# Nanobody variants against an eL8-family protein from Mycoplasma

The target was the ribosomal protein eL8/eL30/eS12/Gadd45 domain-containing protein of the Mycoplasma mycoides group: MQKDKLLKAIGMAYTSNNLITGFRLLEEIKLKKVKFVILSSDMGLAQQKKYINKCLSRNIECVFNVLTKQELSKACGKDILVAIGLKDDNFIKLIKSNL

The starting binder was a nanobody of 124 residues: EVQLVESGGGVVQPGGSLRLSCAASGFTISNYILYWYRQAAGIERELIASISTGGTKKYVDSVKGRFTISRDNSENTMYLQMNSLRAEDTGLYYCTALKIEPNLLRPADDEEYWGQGTLVTVSS

Structure prediction before any mutation:
């Protein structure tokens, strides 16, 4: 895994409006409108498992032990990002290549 | 055959301790995130603790400071040390194992295994 490249890819997806974040994300997962999810490693236990279970039931790949809230937030220049989603194939490929 | 088998449950007085074991067979736990759940009668199962492949432990508030999750990959076993037990800790305790490739969860058949449960009763 190349964490610096991973964070840069996430930042690029953010600045090009290709990230799904915030309160919309769980709904987008439920509707299978995202193809890839990144969950922060330090989000609460019950909340993290809720997202994991929804990703499993919707057949959505996810990463959940790699990036902290602080790392996600810094990569996007925001205060506190807990989880993000992607649906653009090119950004998903770029992110997965750095895992 | 893939199995998770919980053991160590029993009857204990309030304030007592129990140590639960979750022994895996048919697979190795090293690439799995491990969870403990519990279920009281008439209530949905509650997630109470997790331990990552790297050993990072998480707990819900109701057990934090009283319960300790641990794993021993060489013994292919996970444990839950339960101290300062209370009546509300009574229930059936399950372990689960969720498969993860080091950094990525790929949804597939058989990605999460469940044990049958071991009963813990805390009563006077």
């Amino acid at each position: 895994m190349q964490k610096d490249k991973l964070l840069k890819a996430i930042g690029m997806a953010y600045t090009s409006n290709n990230l799904i974040t915030g309160f919309r994300l769980l709904e987008e997962i439920k509707l299978k409108k995202v193809k890839f999810v990144i969950l922060s490693s330090d989000m609460g236990l019950a909340q993290q498992k809720k997202y994991i279970n929804k990703c499993l039931s919707r057949n959505i790949e996810c990463v959940f032990n790699v990036l902290t809230k602080q790392e996600l937030s810094k990569a996007c220049g925001k205060d506190i990002l807990v989880a993000i989603g992607l649906k653009d194939d090119n950004f998903i490929k770029l992110i997965k290549s750095n895992l | 055959e893939v199995q998770l088998v919980e053991s160590g449950g029993g009857v204990v007085q309030p304030g007592g301790s129990l140590r639960l074991s979750c022994a895996a067979s048919g697979f190795t736990i090293s690439n799995y995130i491990l969870y403990w759940y519990r279920q009281a009668a008439g209530i949905e199962r509650e997630l109470i603790a997790s331990i990552s492949t790297g050993g990072t432990k998480k707990y819900v508030d109701s057990v934090k400071g009283r319960f300790t999750i641990s794993r021993d990959n060489s013994e292919n076993t996970m444990y839950l040390q339960m101290n300062s037990l209370r009546a509300e800790d009574t229930g059936l305790y399950y372990c689960t194992a969720l498969k993860i490739e080091p950094n990525l969860l790929r949804p597939a058949d058989d990605e999460e295994y469940w044990g049958q449960g071991t009963l813990v009763t805390v009563s006077s």

Residues are numbered sequentially along each chain, without an antibody numbering scheme. Every structure here was predicted, and every effect on binding was calculated from those models rather than measured.

The site had two main parts. On one side, a helix of the target presented Leu45, Lys49 and Leu56, and the first two met the nanobody's framework, CDR1 and CDR2. On the other, a target loop ran from Asn59 to Val66, offering the charge of Glu61, the backbone of Cys62 and the ring of Phe64. The nanobody's CDR3 lay along this loop and also reached Phe36 on a target strand.

We will compare each variant with the parent sequence, meaning the best design up to that point.

## 1. K58N

K58N, in CDR2, scored below the parent sequence. The binder's Lys58 had hydrogen-bonded to the target backbone at Ser41 and Met43 while resting against Leu45. Asparagine kept Ser41 and Leu45 but lost Met43, probably for lack of reach. The hydrogen bond from binder Tyr37 to target Lys49 also disappeared.

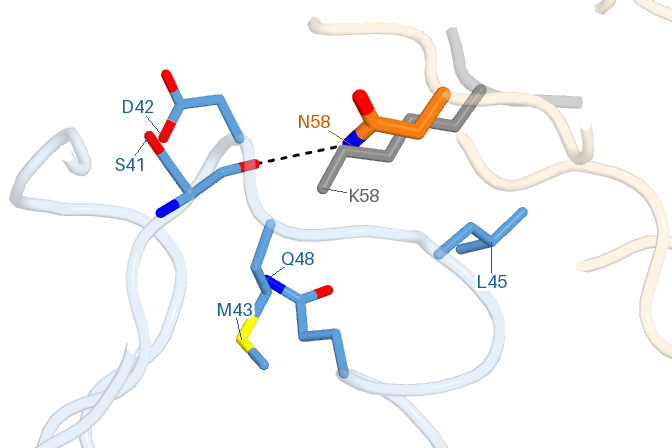
K58N is shown near target Ser41, Met43 and Leu45, with the old side chain gray, the new one orange and target residues blue. Each close-up shows one of several predicted models, with close polar atoms joined by dashes; the discussion ignores those that don't recur across predictions.

## 2. Y35D and E112S

Together, Y35D in CDR1 and E112S in CDR3 gave a large predicted loss. Binder Tyr35 had covered target Leu45 and Lys49, and binder Glu112 had formed a salt bridge with that lysine. The variant could not be placed reliably on the target. Both mutations removed a partner of Lys49, but we cannot apportion the damage.

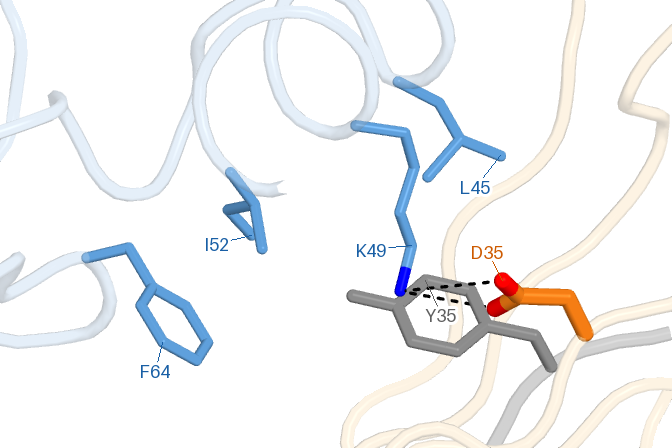
Y35D is shown with target Leu45, Lys49, Ile52 and Phe64.

## 3. S50V

The calculation disfavored S50V, in CDR2. Serine had only grazed target Leu45, and valine found no consistent contact. Meanwhile, binder Tyr37 lost its hydrogen bond to target Lys49, and binder Lys58 let go of target Met43 and Leu45. The branched side chain may have disturbed how this face sat on the target.

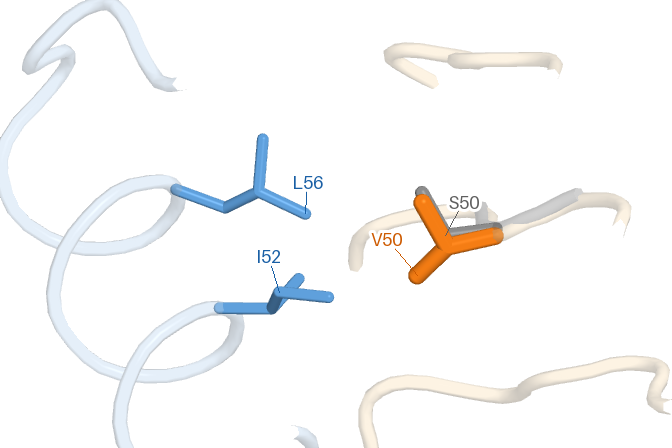
S50V is shown with target Ile52 and Leu56, the old binder overlaid on the new pose.

## 4. E111P

E111P, in CDR3, was a predicted gain and entered the parent sequence. Glutamate had leaned on target Leu56. Proline made no lasting contact, but binder Leu98 now met Leu56 instead. A leucine is plausibly a better neighbor for that hydrophobic side chain, and proline may also have stiffened the loop.

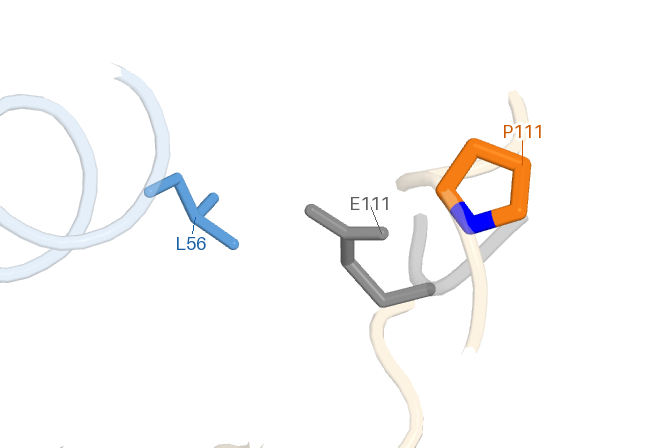
E111P is shown with target Leu56.

## 5. I33V

With I33V, in CDR1, the design scored far below the parent sequence. Binder Ile33 had packed against target Phe64, and the variant yielded no trustworthy pose. Valine is just one carbon smaller, so the contacts hardly explain a loss of this size.

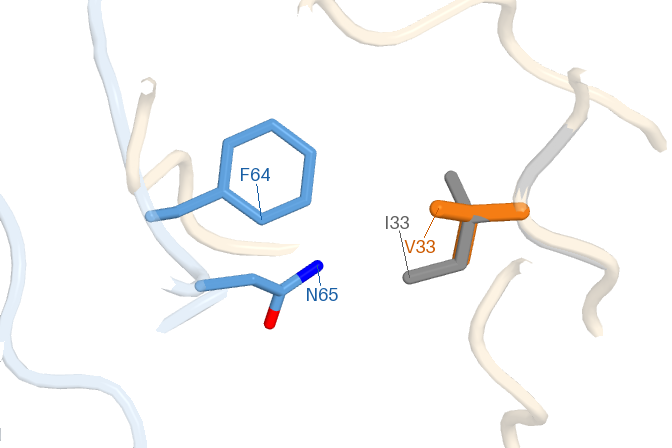
I33V is shown near target Phe64 and Asn65, the variant overlaid on the earlier pose.

## 6. L104D and P107R

The CDR3 pair L104D and P107R was strongly disfavored by the calculation. Binder Leu104 had sat against target Phe36 and Glu61, and binder Pro107 against target Leu56, Asn59, Ile60 and Glu61. No dependable complex emerged. Putting charges into two packed positions was probably costly, though this variant could not separate their effects.

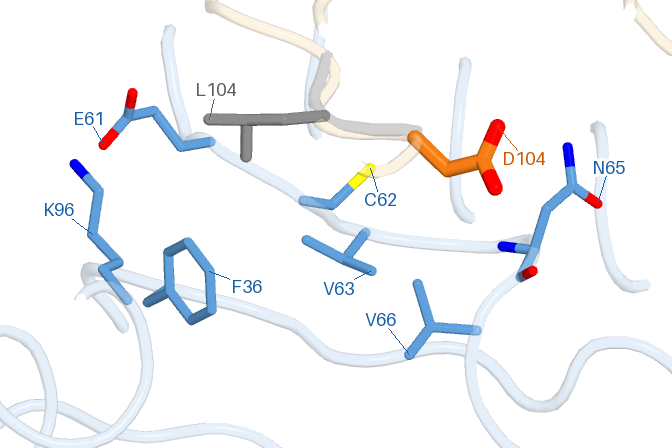
L104D is shown near target Phe36, Glu61 and Val63, the variant overlaid on the earlier pose.

## 7. P102G

P102G, in CDR3, scored about level with the parent sequence and was not kept. Neither proline nor glycine held a contact with the target, which may be why such different residues were tolerated.

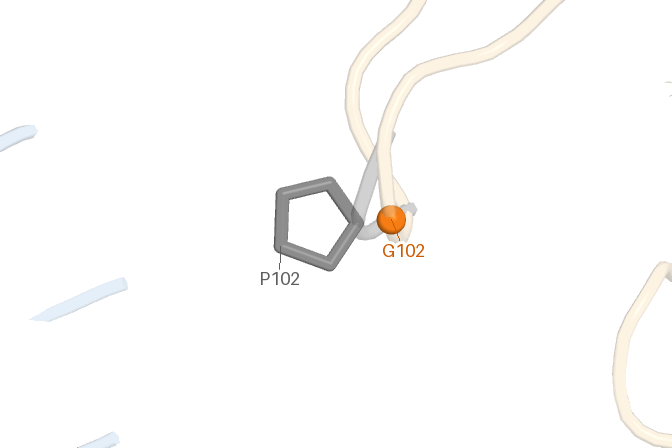
P102G is shown with no target residue close enough to draw.

## 8. P107Y

A large predicted loss followed P107Y. The binder's proline had nestled between target Leu56 and the stretch from Asn59 to Glu61, whereas tyrosine left the pose uncertain. This corner seems to suit a compact ring that also constrains the backbone, a reading consistent with the earlier variant carrying arginine here.

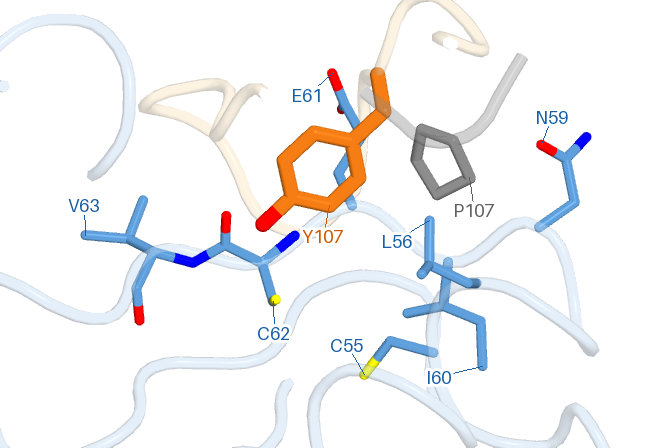
P107Y is shown near target Leu56 and Asn59 to Val63, the variant overlaid on the earlier pose.

## 9. L104A

L104A scored far below the parent sequence. Where the binder's leucine had pressed against target Phe36 and Glu61, alanine merely brushed Glu61, Cys62 and Val63. A methyl group was apparently too short to reach the aromatic ring and bury its hydrophobic surface.

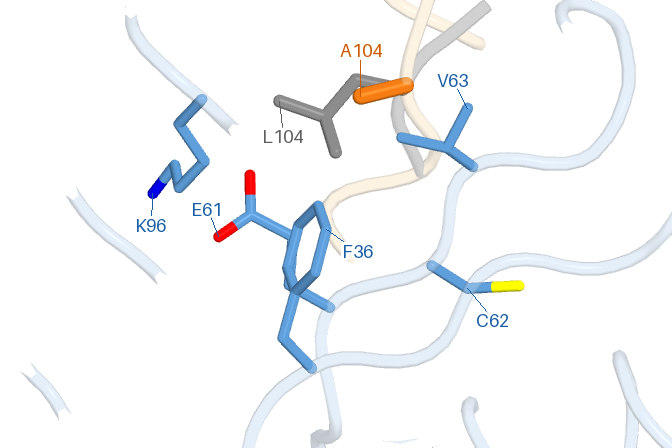
L104A is shown with target Phe36, Glu61, Cys62 and Val63.

## 10. R106K

The calculation strongly disfavored R106K, in CDR3. Arginine had both packed against target Glu61 and formed a salt bridge with it, and lysine kept only the packing. So a positive charge was not enough. Arginine's longer reach and forked guanidinium group probably fitted the carboxylate better.

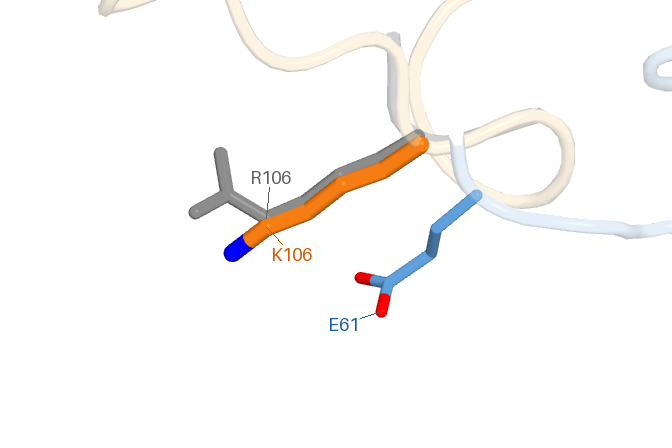
R106K is shown with target Glu61.

## 11. L105Y

L105Y, also in CDR3, brought a steep predicted loss. Binder Leu105 had lain among target Leu56, Cys62 and Phe64, with a hydrogen bond joining its backbone to that of Cys62. With tyrosine, the complex could not be modelled confidently. The larger, polar-tipped ring may not have fitted this hydrophobic space.

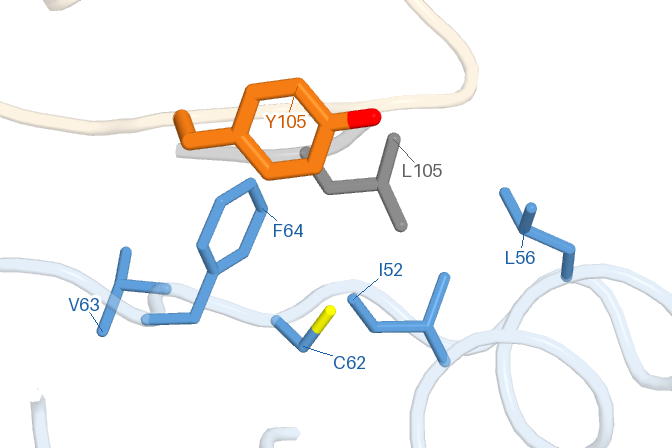
L105Y is shown with target Leu56, Cys62 and Phe64.

## 12. L104Y

L104Y was heavily disfavored by the calculation. Leucine's packing against target Phe36 and Glu61 gave way to an unreliable pose. Set beside the alanine result, this suggests a narrow size preference at binder position 104, with alanine too small and tyrosine too bulky or too polar.

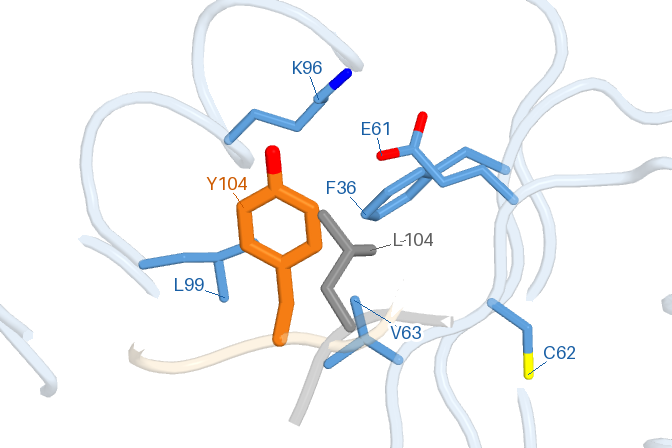
L104Y is shown with target Phe36, Glu61, Val63 and Lys96.

## 13. I100V

The CDR3 mutation I100V scored below the parent sequence. Both isoleucine and valine rested on target Phe64, so no lost contact accounts for the result. The smaller side chain may simply have covered less of the ring.

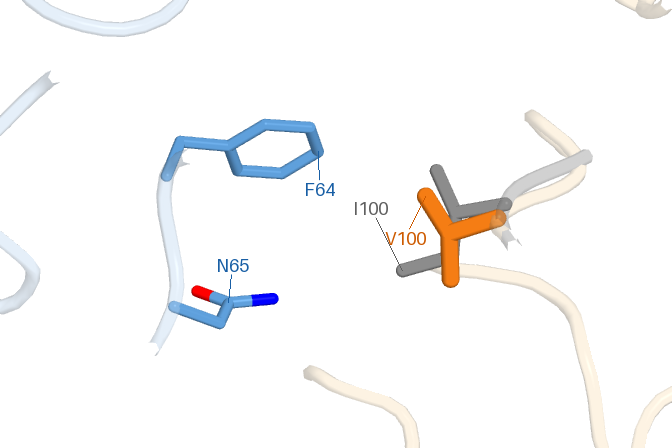
I100V is shown with target Phe64 and Asn65.

## 14. A108V

For A108V, in CDR3, the predicted loss was large. Binder Ala108 had hydrogen-bonded through its backbone to target Asn59, and the valine variant had no convincing placement. A branched side chain close to the backbone could have crowded that approach or reshaped the loop.

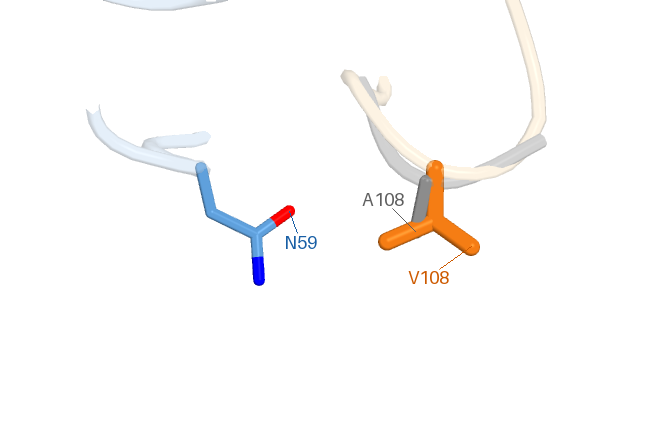
A108V is shown with target Asn59.

## 15. D110A

D110A, in CDR3, was favored by the calculation and joined E111P in the parent sequence. Aspartate had made no regular contact, while alanine lightly touched target Leu56. So faint a contact explains little. Removing a negative charge near a hydrophobic patch may have mattered more.

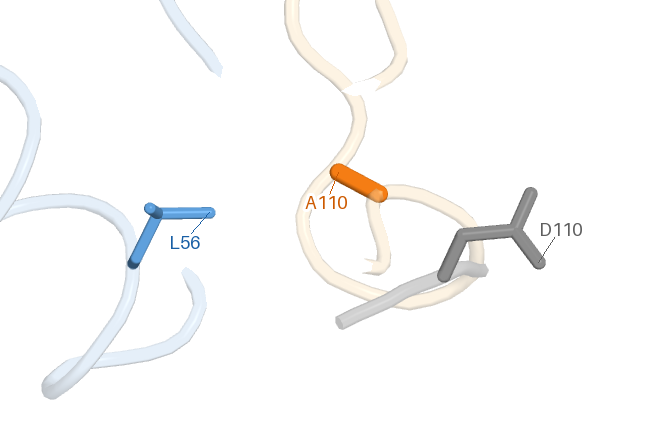
D110A is shown with target Leu56.

## 16. I33V and P102G

Combined, I33V and P102G scored above the parent sequence, and both were carried forward. Binder Val33 packed against target Phe64 as isoleucine had, binder Gly102 made no steady contact, and binder Leu98 lost its contact with target Leu56.

Recall that I33V alone had been a large predicted loss and P102G alone neutral. The contacts do not explain the reversal. Glycine might have let CDR3 adjust, but the parent sequence had also acquired D110A in between, so no single mutation can take the credit.

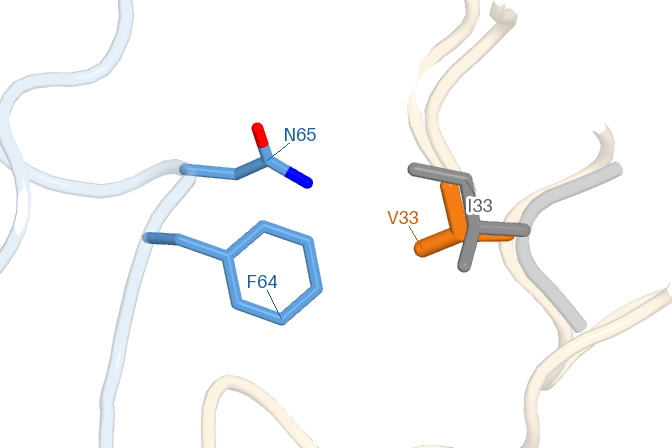
I33V is shown with target Phe64 and Asn65.

## 17. L105D

L105D scored far below the parent sequence. The binder shifted: aspartate left target Leu56 and Cys62, paired its backbone with Phe64, packed against Phe64 and Asn65, and hydrogen-bonded to Asn65. Elsewhere, binder Lys58, Asn103 and Leu104 lost target Met43, Val66 and Phe36, respectively. The charge was probably unwelcome in leucine's hydrophobic seat, and the new bonds evidently did not compensate.

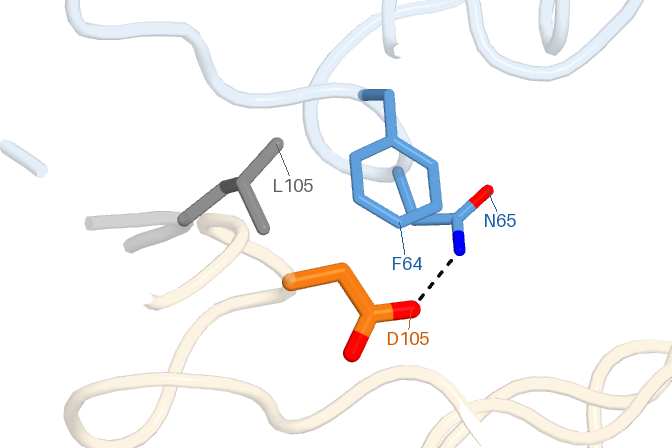
L105D is shown with target Phe64 and Asn65, the old binder overlaid on the new pose.

## 18. N103L

N103L, in CDR3, made little predicted difference, and the parent sequence kept asparagine. Either side chain lay against target Val66, suggesting that this contact accepted polar and nonpolar residues of similar size.

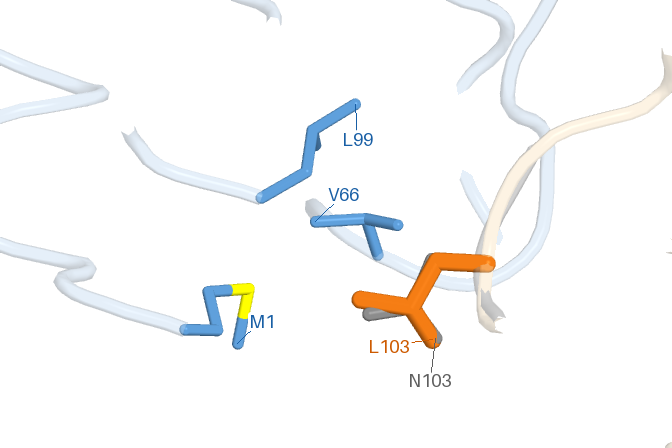
N103L is shown with target Met1, Val66 and Leu99.

## The best design and what the target wants

The best design was variant 16, which carried I33V, P102G, D110A and E111P. It scored far above the start, and its interface was predicted with confidence.

Its sequence was: EVQLVESGGGVVQPGGSLRLSCAASGFTISNYVLYWYRQAAGIERELIASISTGGTKKYVDSVKGRFTISRDNSENTMYLQMNSLRAEDTGLYYCTALKIEGNLLRPADAPEYWGQGTLVTVSS

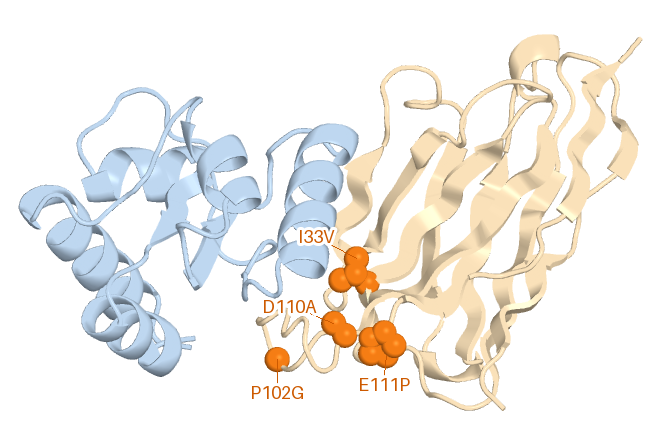
The final complex is shown with the target pale blue, the binder pale orange and the side chains that differ from the start as orange spheres.

So what should we take away? Above all, the predictions favored a closely fitted stretch of CDR3. Binder Leu104 covered target Phe36, binder Leu105 sat between target Leu56 and Phe64 while pairing with the Cys62 backbone, and binder Arg106 formed a salt bridge with target Glu61. Compact Pro107 and Ala108 were preferred just beyond them in the binder.

Around that core, the models favored branched hydrophobic residues against target Phe64: isoleucine at binder position 100, and isoleucine or, depending on the surrounding sequence, valine at 33. They preferred a long lysine at binder position 58 to reach the target backbone, and a small serine at 50. Binder Tyr35 and Glu112 held target Lys49, although they were tested only together.

The predictions argued against charge or extra bulk at binder positions 104, 105 and 107, against shrinking 104 or enlarging 108, and against lysine at 106. Positions 102 and 103 were more tolerant. The clearest single predicted gains came from replacing the binder's acidic residues at 110 and 111, near target Leu56, with alanine and proline while leaving the core intact.